# A helical minibinder against an Actinomycetospora peptidyl-prolyl cis-trans isomerase

Target isomerase: MAVTVENTDDLTRAPGASVTPDTLPNDLDVTDLVVGGGNEAGPRDTVQVQYQGIRVSDGGEFDSSWTRGGQPVEFPLSGVIDGFKLGISGMREGGRRVLVVPPHQGYGARGVPPVIPANAHLVFVVDLVKVN

Starting binder: SEEEELEEEEAEKALEKLMRKAVAKQLRYGAGNGFLILSKAAEIGDKFMELVKGGNYDKFEKWLKKKIKEEKKPKVKQFLEFTLEALEEYKSQ

The site has two main parts. One is a hydrophobic pocket lined by target Y51, F75, V80, I81, F84 and F124, with D63 at its edge. The other is the target loop from Y107 to I116, largely nonpolar apart from R110. Helix 2 of the 93-residue binder spans both, while helix 1 lies against the loop.

All structures and changes in binding described here are computed, and none has been checked by experiment. Each mutant is made from, and compared with, the best design so far, called the baseline.

## The loop face and the pocket rim

The first mutant is L38Y. Binder L38, on helix 2, sits among target F62, Y107, V112, V115 and I116. Introducing L38Y is predicted to keep affinity about the same, so the baseline stays. The tyrosine retains those neighbours, reaches target D63 and hydrogen-bonds to the F62 backbone, while binder E12 loses its salt bridge to target R110. The gains and the loss may cancel.

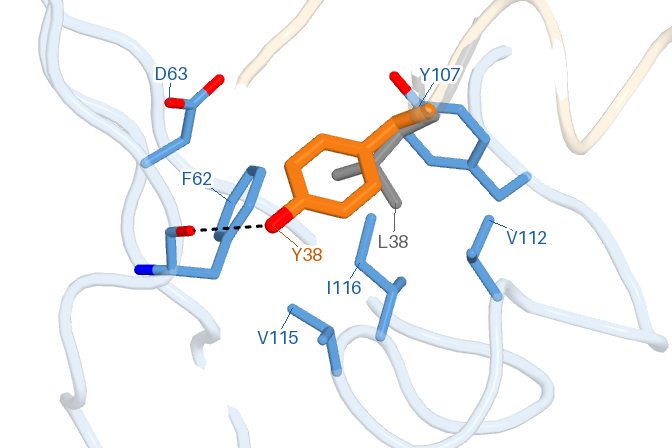
Binder edit L38Y, with the old side chain in gray, the new one in orange, and target F62, D63, Y107, V112, V115 and I116 in blue. These views use one predicted model apiece and draw its polar contacts as dashes; the text follows the consensus of the predictions, so the two can differ.

V23A trims a helix 1 valine that rests on target P114. The likely effect is that binding gets weaker, and the valine stays. Alanine makes no lasting target contact, and binder E12 and R20 let go of target R110 and P113, respectively. The valine's methyl groups probably help seat the whole helix against the loop.

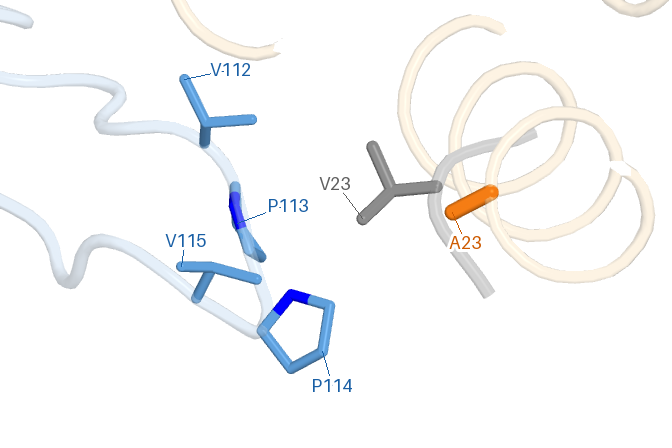
V23A beside target V112, P113, P114 and V115.

L36I changes the branching of a helix 2 residue that leans on target F75. Once it is introduced, the modelled interaction persists essentially unaltered, and the edit is not kept. Isoleucine meets the same ring, suggesting that either aliphatic shape serves here.

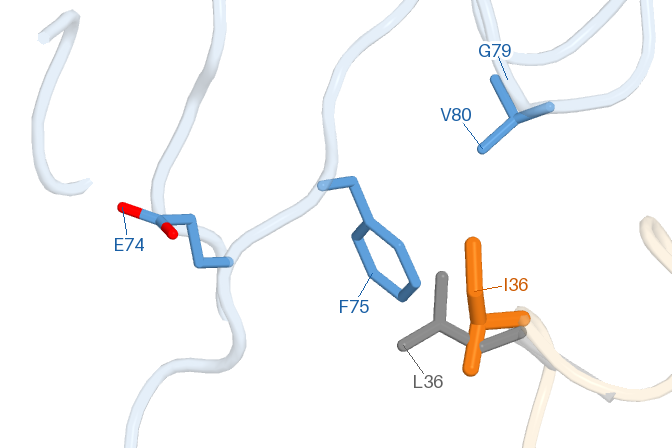
L36I with target E74, F75, G79 and V80.

L38V shortens the leucine lodged between target F62 and the loop. With L38V, predicted binding weakens sharply, so leucine remains. The mutant cannot be placed reliably on the target, leaving no new contacts to interpret. Since the larger tyrosine is tolerated, valine may simply lack the reach, and its β-branching is also less favorable in a helix.

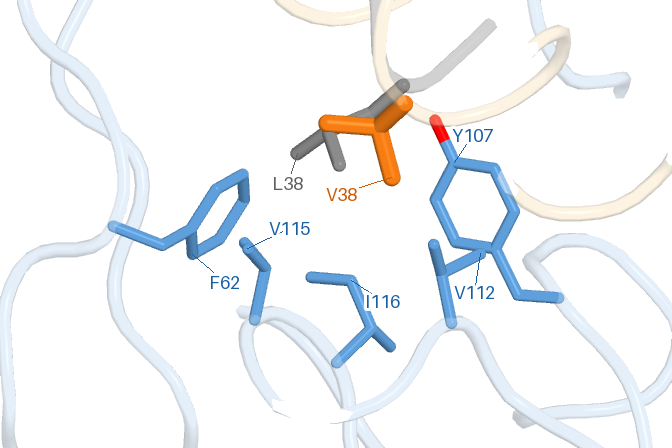
L38V with target F62, Y107, V112, V115 and I116.

## Along the loop from R110 to P114

A24S adds a hydroxyl to a helix 1 alanine that has no persistent contact with the target. Introducing it raises the binder's computed affinity, and this mutant becomes the baseline. The serine only grazes target P114, which hardly explains the gain.

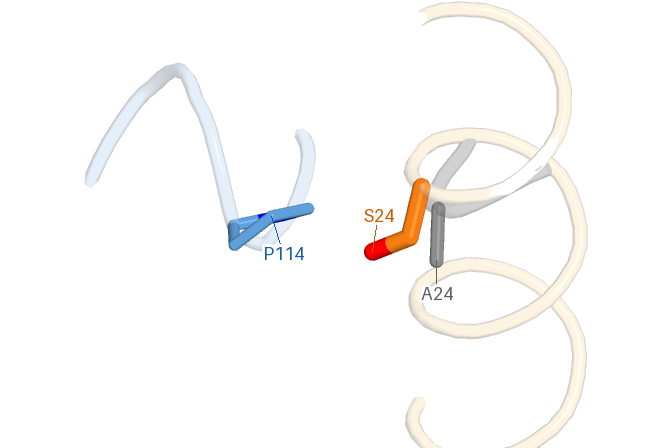
A24S near target P114.

D46W puts an indole in place of the helix 2 aspartate that forms a salt bridge with target R110. The expected effect is weaker binding, and the edit is dropped. Tryptophan merely brushes the arginine. The cost plausibly comes from giving up a charge pair with no new one to replace it.

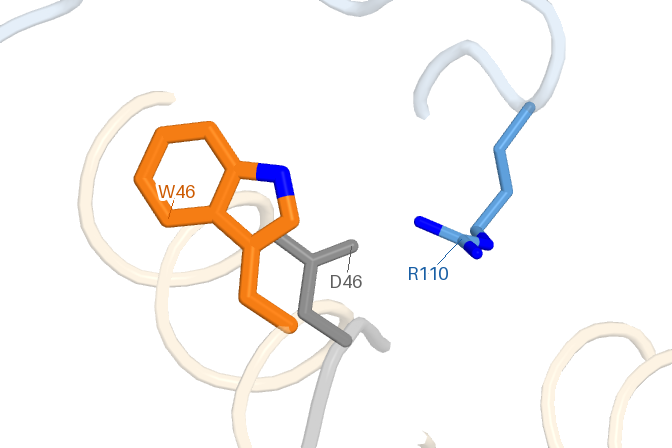
D46W beside target R110.

L36I returns, now alongside S24, again replacing the leucine next to target F75. Once it is in place, the predicted interaction is much as before, and the baseline keeps leucine. Isoleucine still covers F75, so this position seems indifferent to the swap in both backgrounds.

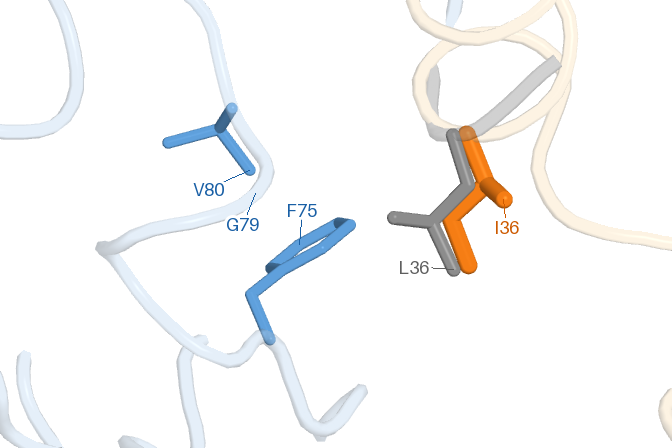
L36I with target F75, G79 and V80.

R20I replaces a helix 1 arginine that lies across target P113 and P114 in this baseline. With R20I, computed binding holds steady, and the edit is not carried forward. Isoleucine touches only P113. The prolines probably use the arginine's aliphatic stem more than its charge, making a hydrocarbon an adequate substitute.

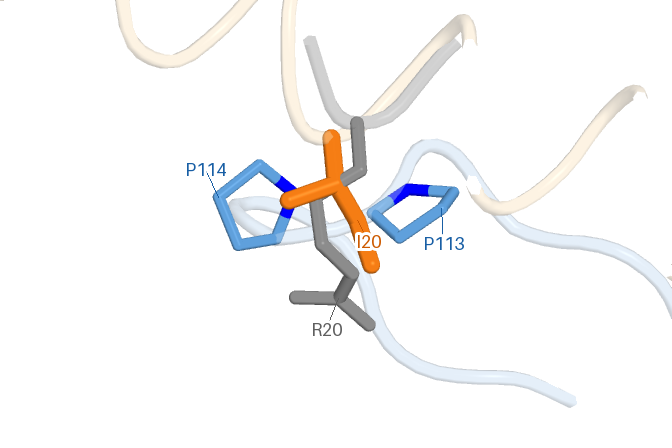
R20I beside target P113 and P114.

A41I enlarges a helix 2 alanine that sits against target V112. Introducing A41I lowers predicted affinity, so alanine stays. Isoleucine still meets V112 and binder V23 gains target V115, but binder L15 leaves target R110, and binder F35 loses both its contact with target Y51 and its backbone hydrogen bond to D63. The extra bulk appears to shift the binder, disturbing contacts as far away as the pocket.

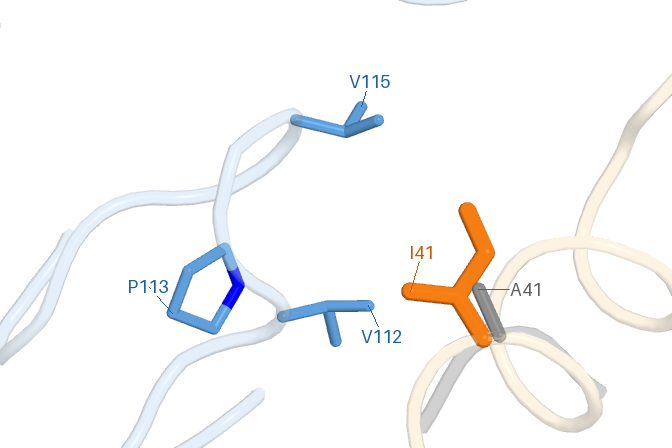
A41I with target V112, P113 and V115, the old binder superimposed on the new pose.

D46M exchanges the aspartate paired with target R110 for a flexible, neutral side chain. The likely effect is that binding gets weaker, and the baseline is unchanged. Methionine finds no stable partner on the target. As with tryptophan, no new salt bridge appears, which points to the uncompensated loss of charge more than to side-chain shape.

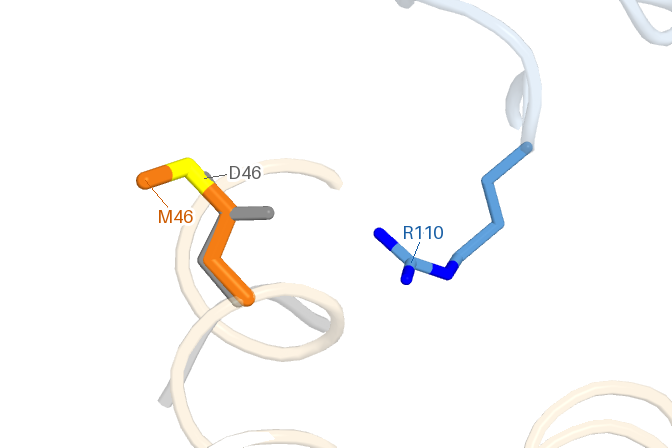
D46M beside target R110.

## The pocket region and the scaffold

F35M alters the helix 2 residue that occupies the pocket, where it contacts target Y51, F75, V80, I81, F84 and F124 and makes a backbone hydrogen bond to D63. Once F35M is introduced, the modelled interaction strengthens, and the baseline becomes A24S + F35M. Methionine gives up Y51 and I81 but keeps the rest, and binder S39 gains a hydrogen bond to the backbone of target I81. A flexible thioether may let the helix settle more comfortably than a rigid ring does, even though it touches less of the pocket.

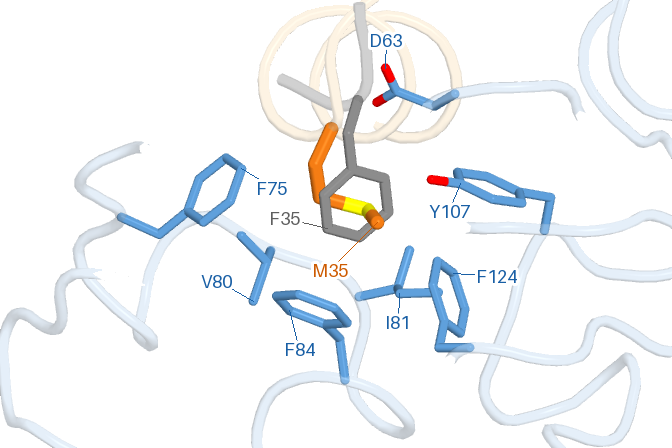
F35M among target D63, F75, V80, I81, F84, Y107 and F124.

L80I changes a leucine on binder helix 4 that does not engage the target. With L80I, binding is predicted to hold steady, and leucine is retained. Isoleucine also stays clear of the target, and the scaffold presumably absorbs this conservative swap.

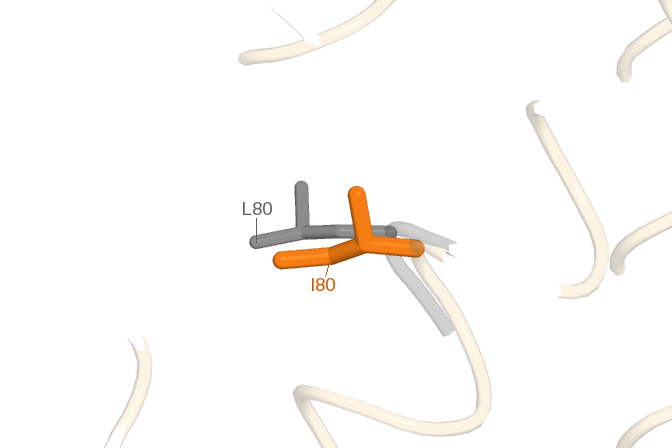
L80I on the binder, with no target residue near enough to show.

G34L adds a side chain at the start of helix 2, where glycine only skims target Y51, D63 and R68. Introducing G34L raises computed affinity, making A24S + G34L + F35M the baseline. Leucine lies against target D63, binder G32 gains a backbone hydrogen bond to target R68, and binder N33 meets target F75. In exchange, binder M35 loses target V80 and its bond to D63, and binder S39 loses its bond to target I81. Leucine may fill spare room at the rim while also steadying the first turn of the helix.

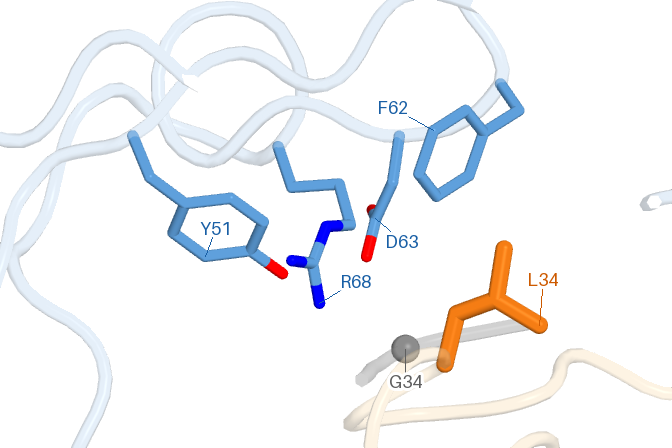
G34L with target Y51, F62, D63 and R68.

## Around R110 and V115

G45Y places a large ring on helix 2, where glycine makes only glancing contact with target R110. The predicted effect is that binding gets much weaker, so glycine stays. Tyrosine presses against target R110 and V112, and binder E12, L27 and M35 gain contacts with target R110, V115 and F62, respectively. However, binder L15 comes off R110, and binder E16 and M19 come off target P113. The ring probably wedges this stretch of helix 1 away from the loop, at a cost the added contacts cannot repay.

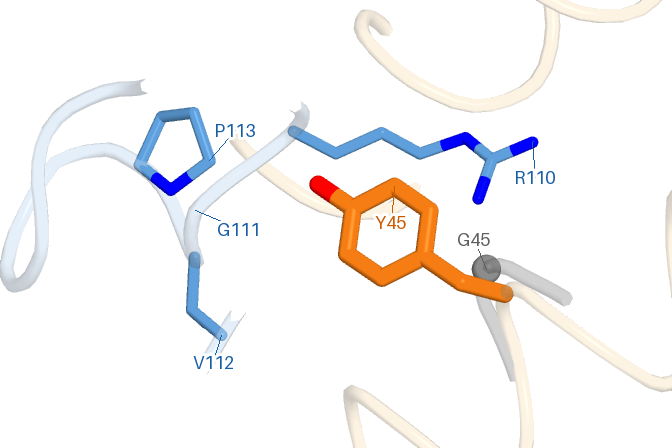
G45Y with target R110, G111, V112 and P113.

D46L removes the aspartate's salt bridge to target R110, this time in the baseline carrying L34 and M35. Once it is introduced, the computed interaction persists at about the same strength, and the edit is not adopted. Leucine scarcely reaches R110, but binder E12 now pairs with that arginine. This substitute bridge may be why leucine fares differently from tryptophan and methionine, though the baseline differs too.

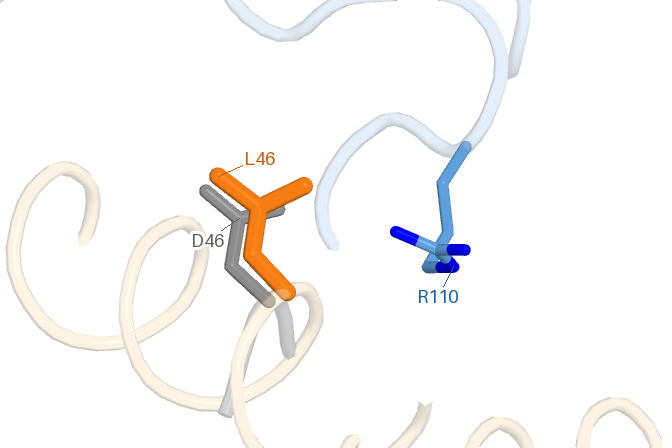
D46L beside target R110.

D46S swaps the same R110-bound aspartate for a small polar residue. With D46S, modelled binding holds steady, and the baseline again stands. Serine makes only marginal contact, and binder E12 once more takes up target R110. Similar results from such different side chains suggest that the arginine needs an acidic partner, which either helix can supply.

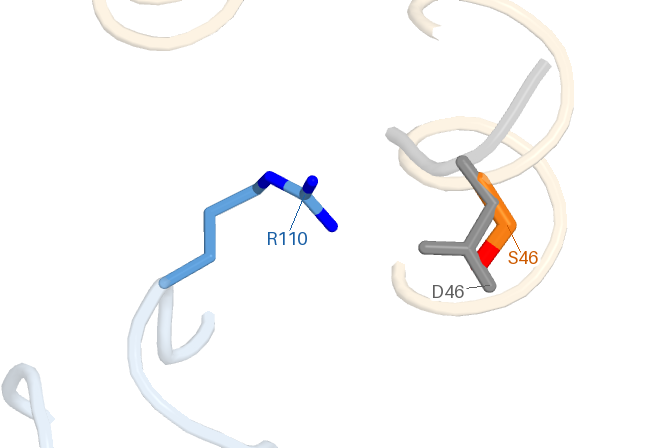
D46S beside target R110.

L27G removes a helix 1 side chain that in this baseline only lightly touches target V115. Introducing L27G greatly lowers predicted affinity, and the edit is discarded. Glycine makes no sustained target contact, and binder E16 and M19 lose target P113. The penalty seems too large for the V115 contact alone, so glycine may also loosen helix 1 or its packing within the binder.

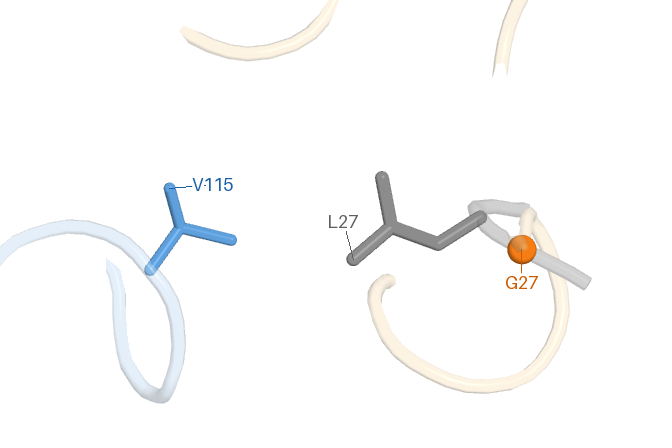
L27G near target V115.

## The whole interface

The best design of the series is A24S + G34L + F35M. It is predicted to bind far better than the starting binder, and its interface is modelled with confidence.

Final binder: SEEEELEEEEAEKALEKLMRKAVSKQLRYGAGNLMLILSKAAEIGDKFMELVKGGNYDKFEKWLKKKIKEEKKPKVKQFLEFTLEALEEYKSQ

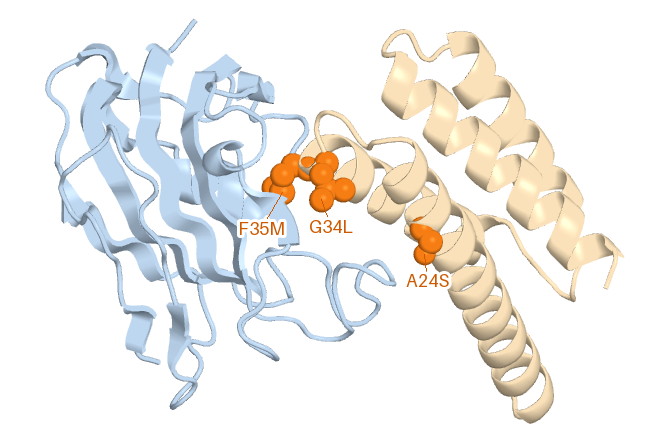
The final complex, with the target in pale blue, the binder in pale orange and the side chains that differ from the start as orange spheres.

The predictions favor a binder anchored by hydrophobic side chains at positions 35 and 38 of helix 2. At 35, methionine suits the aromatic pocket better than phenylalanine. At 38, leucine or tyrosine has the reach to span target F62 and the loop. On the pocket rim, leucine is preferred to glycine at binder 34, while 36 accepts leucine or isoleucine.

Along the target loop, the models favor keeping helix 1 seated through binder L15, E16, M19 and V23, with arginine or isoleucine at 20 and leucine at 27. Serine is preferred to alanine at 24, for reasons the contacts leave open. Target R110 appears to want a carboxylate, from binder D46 or E12.

The changes to avoid are shortening binder 23 or 38, putting glycine at 27, removing the acid at 46 when no other takes over, and adding bulk at 41 or 45, where small residues seem to let the loop lie close to both helices.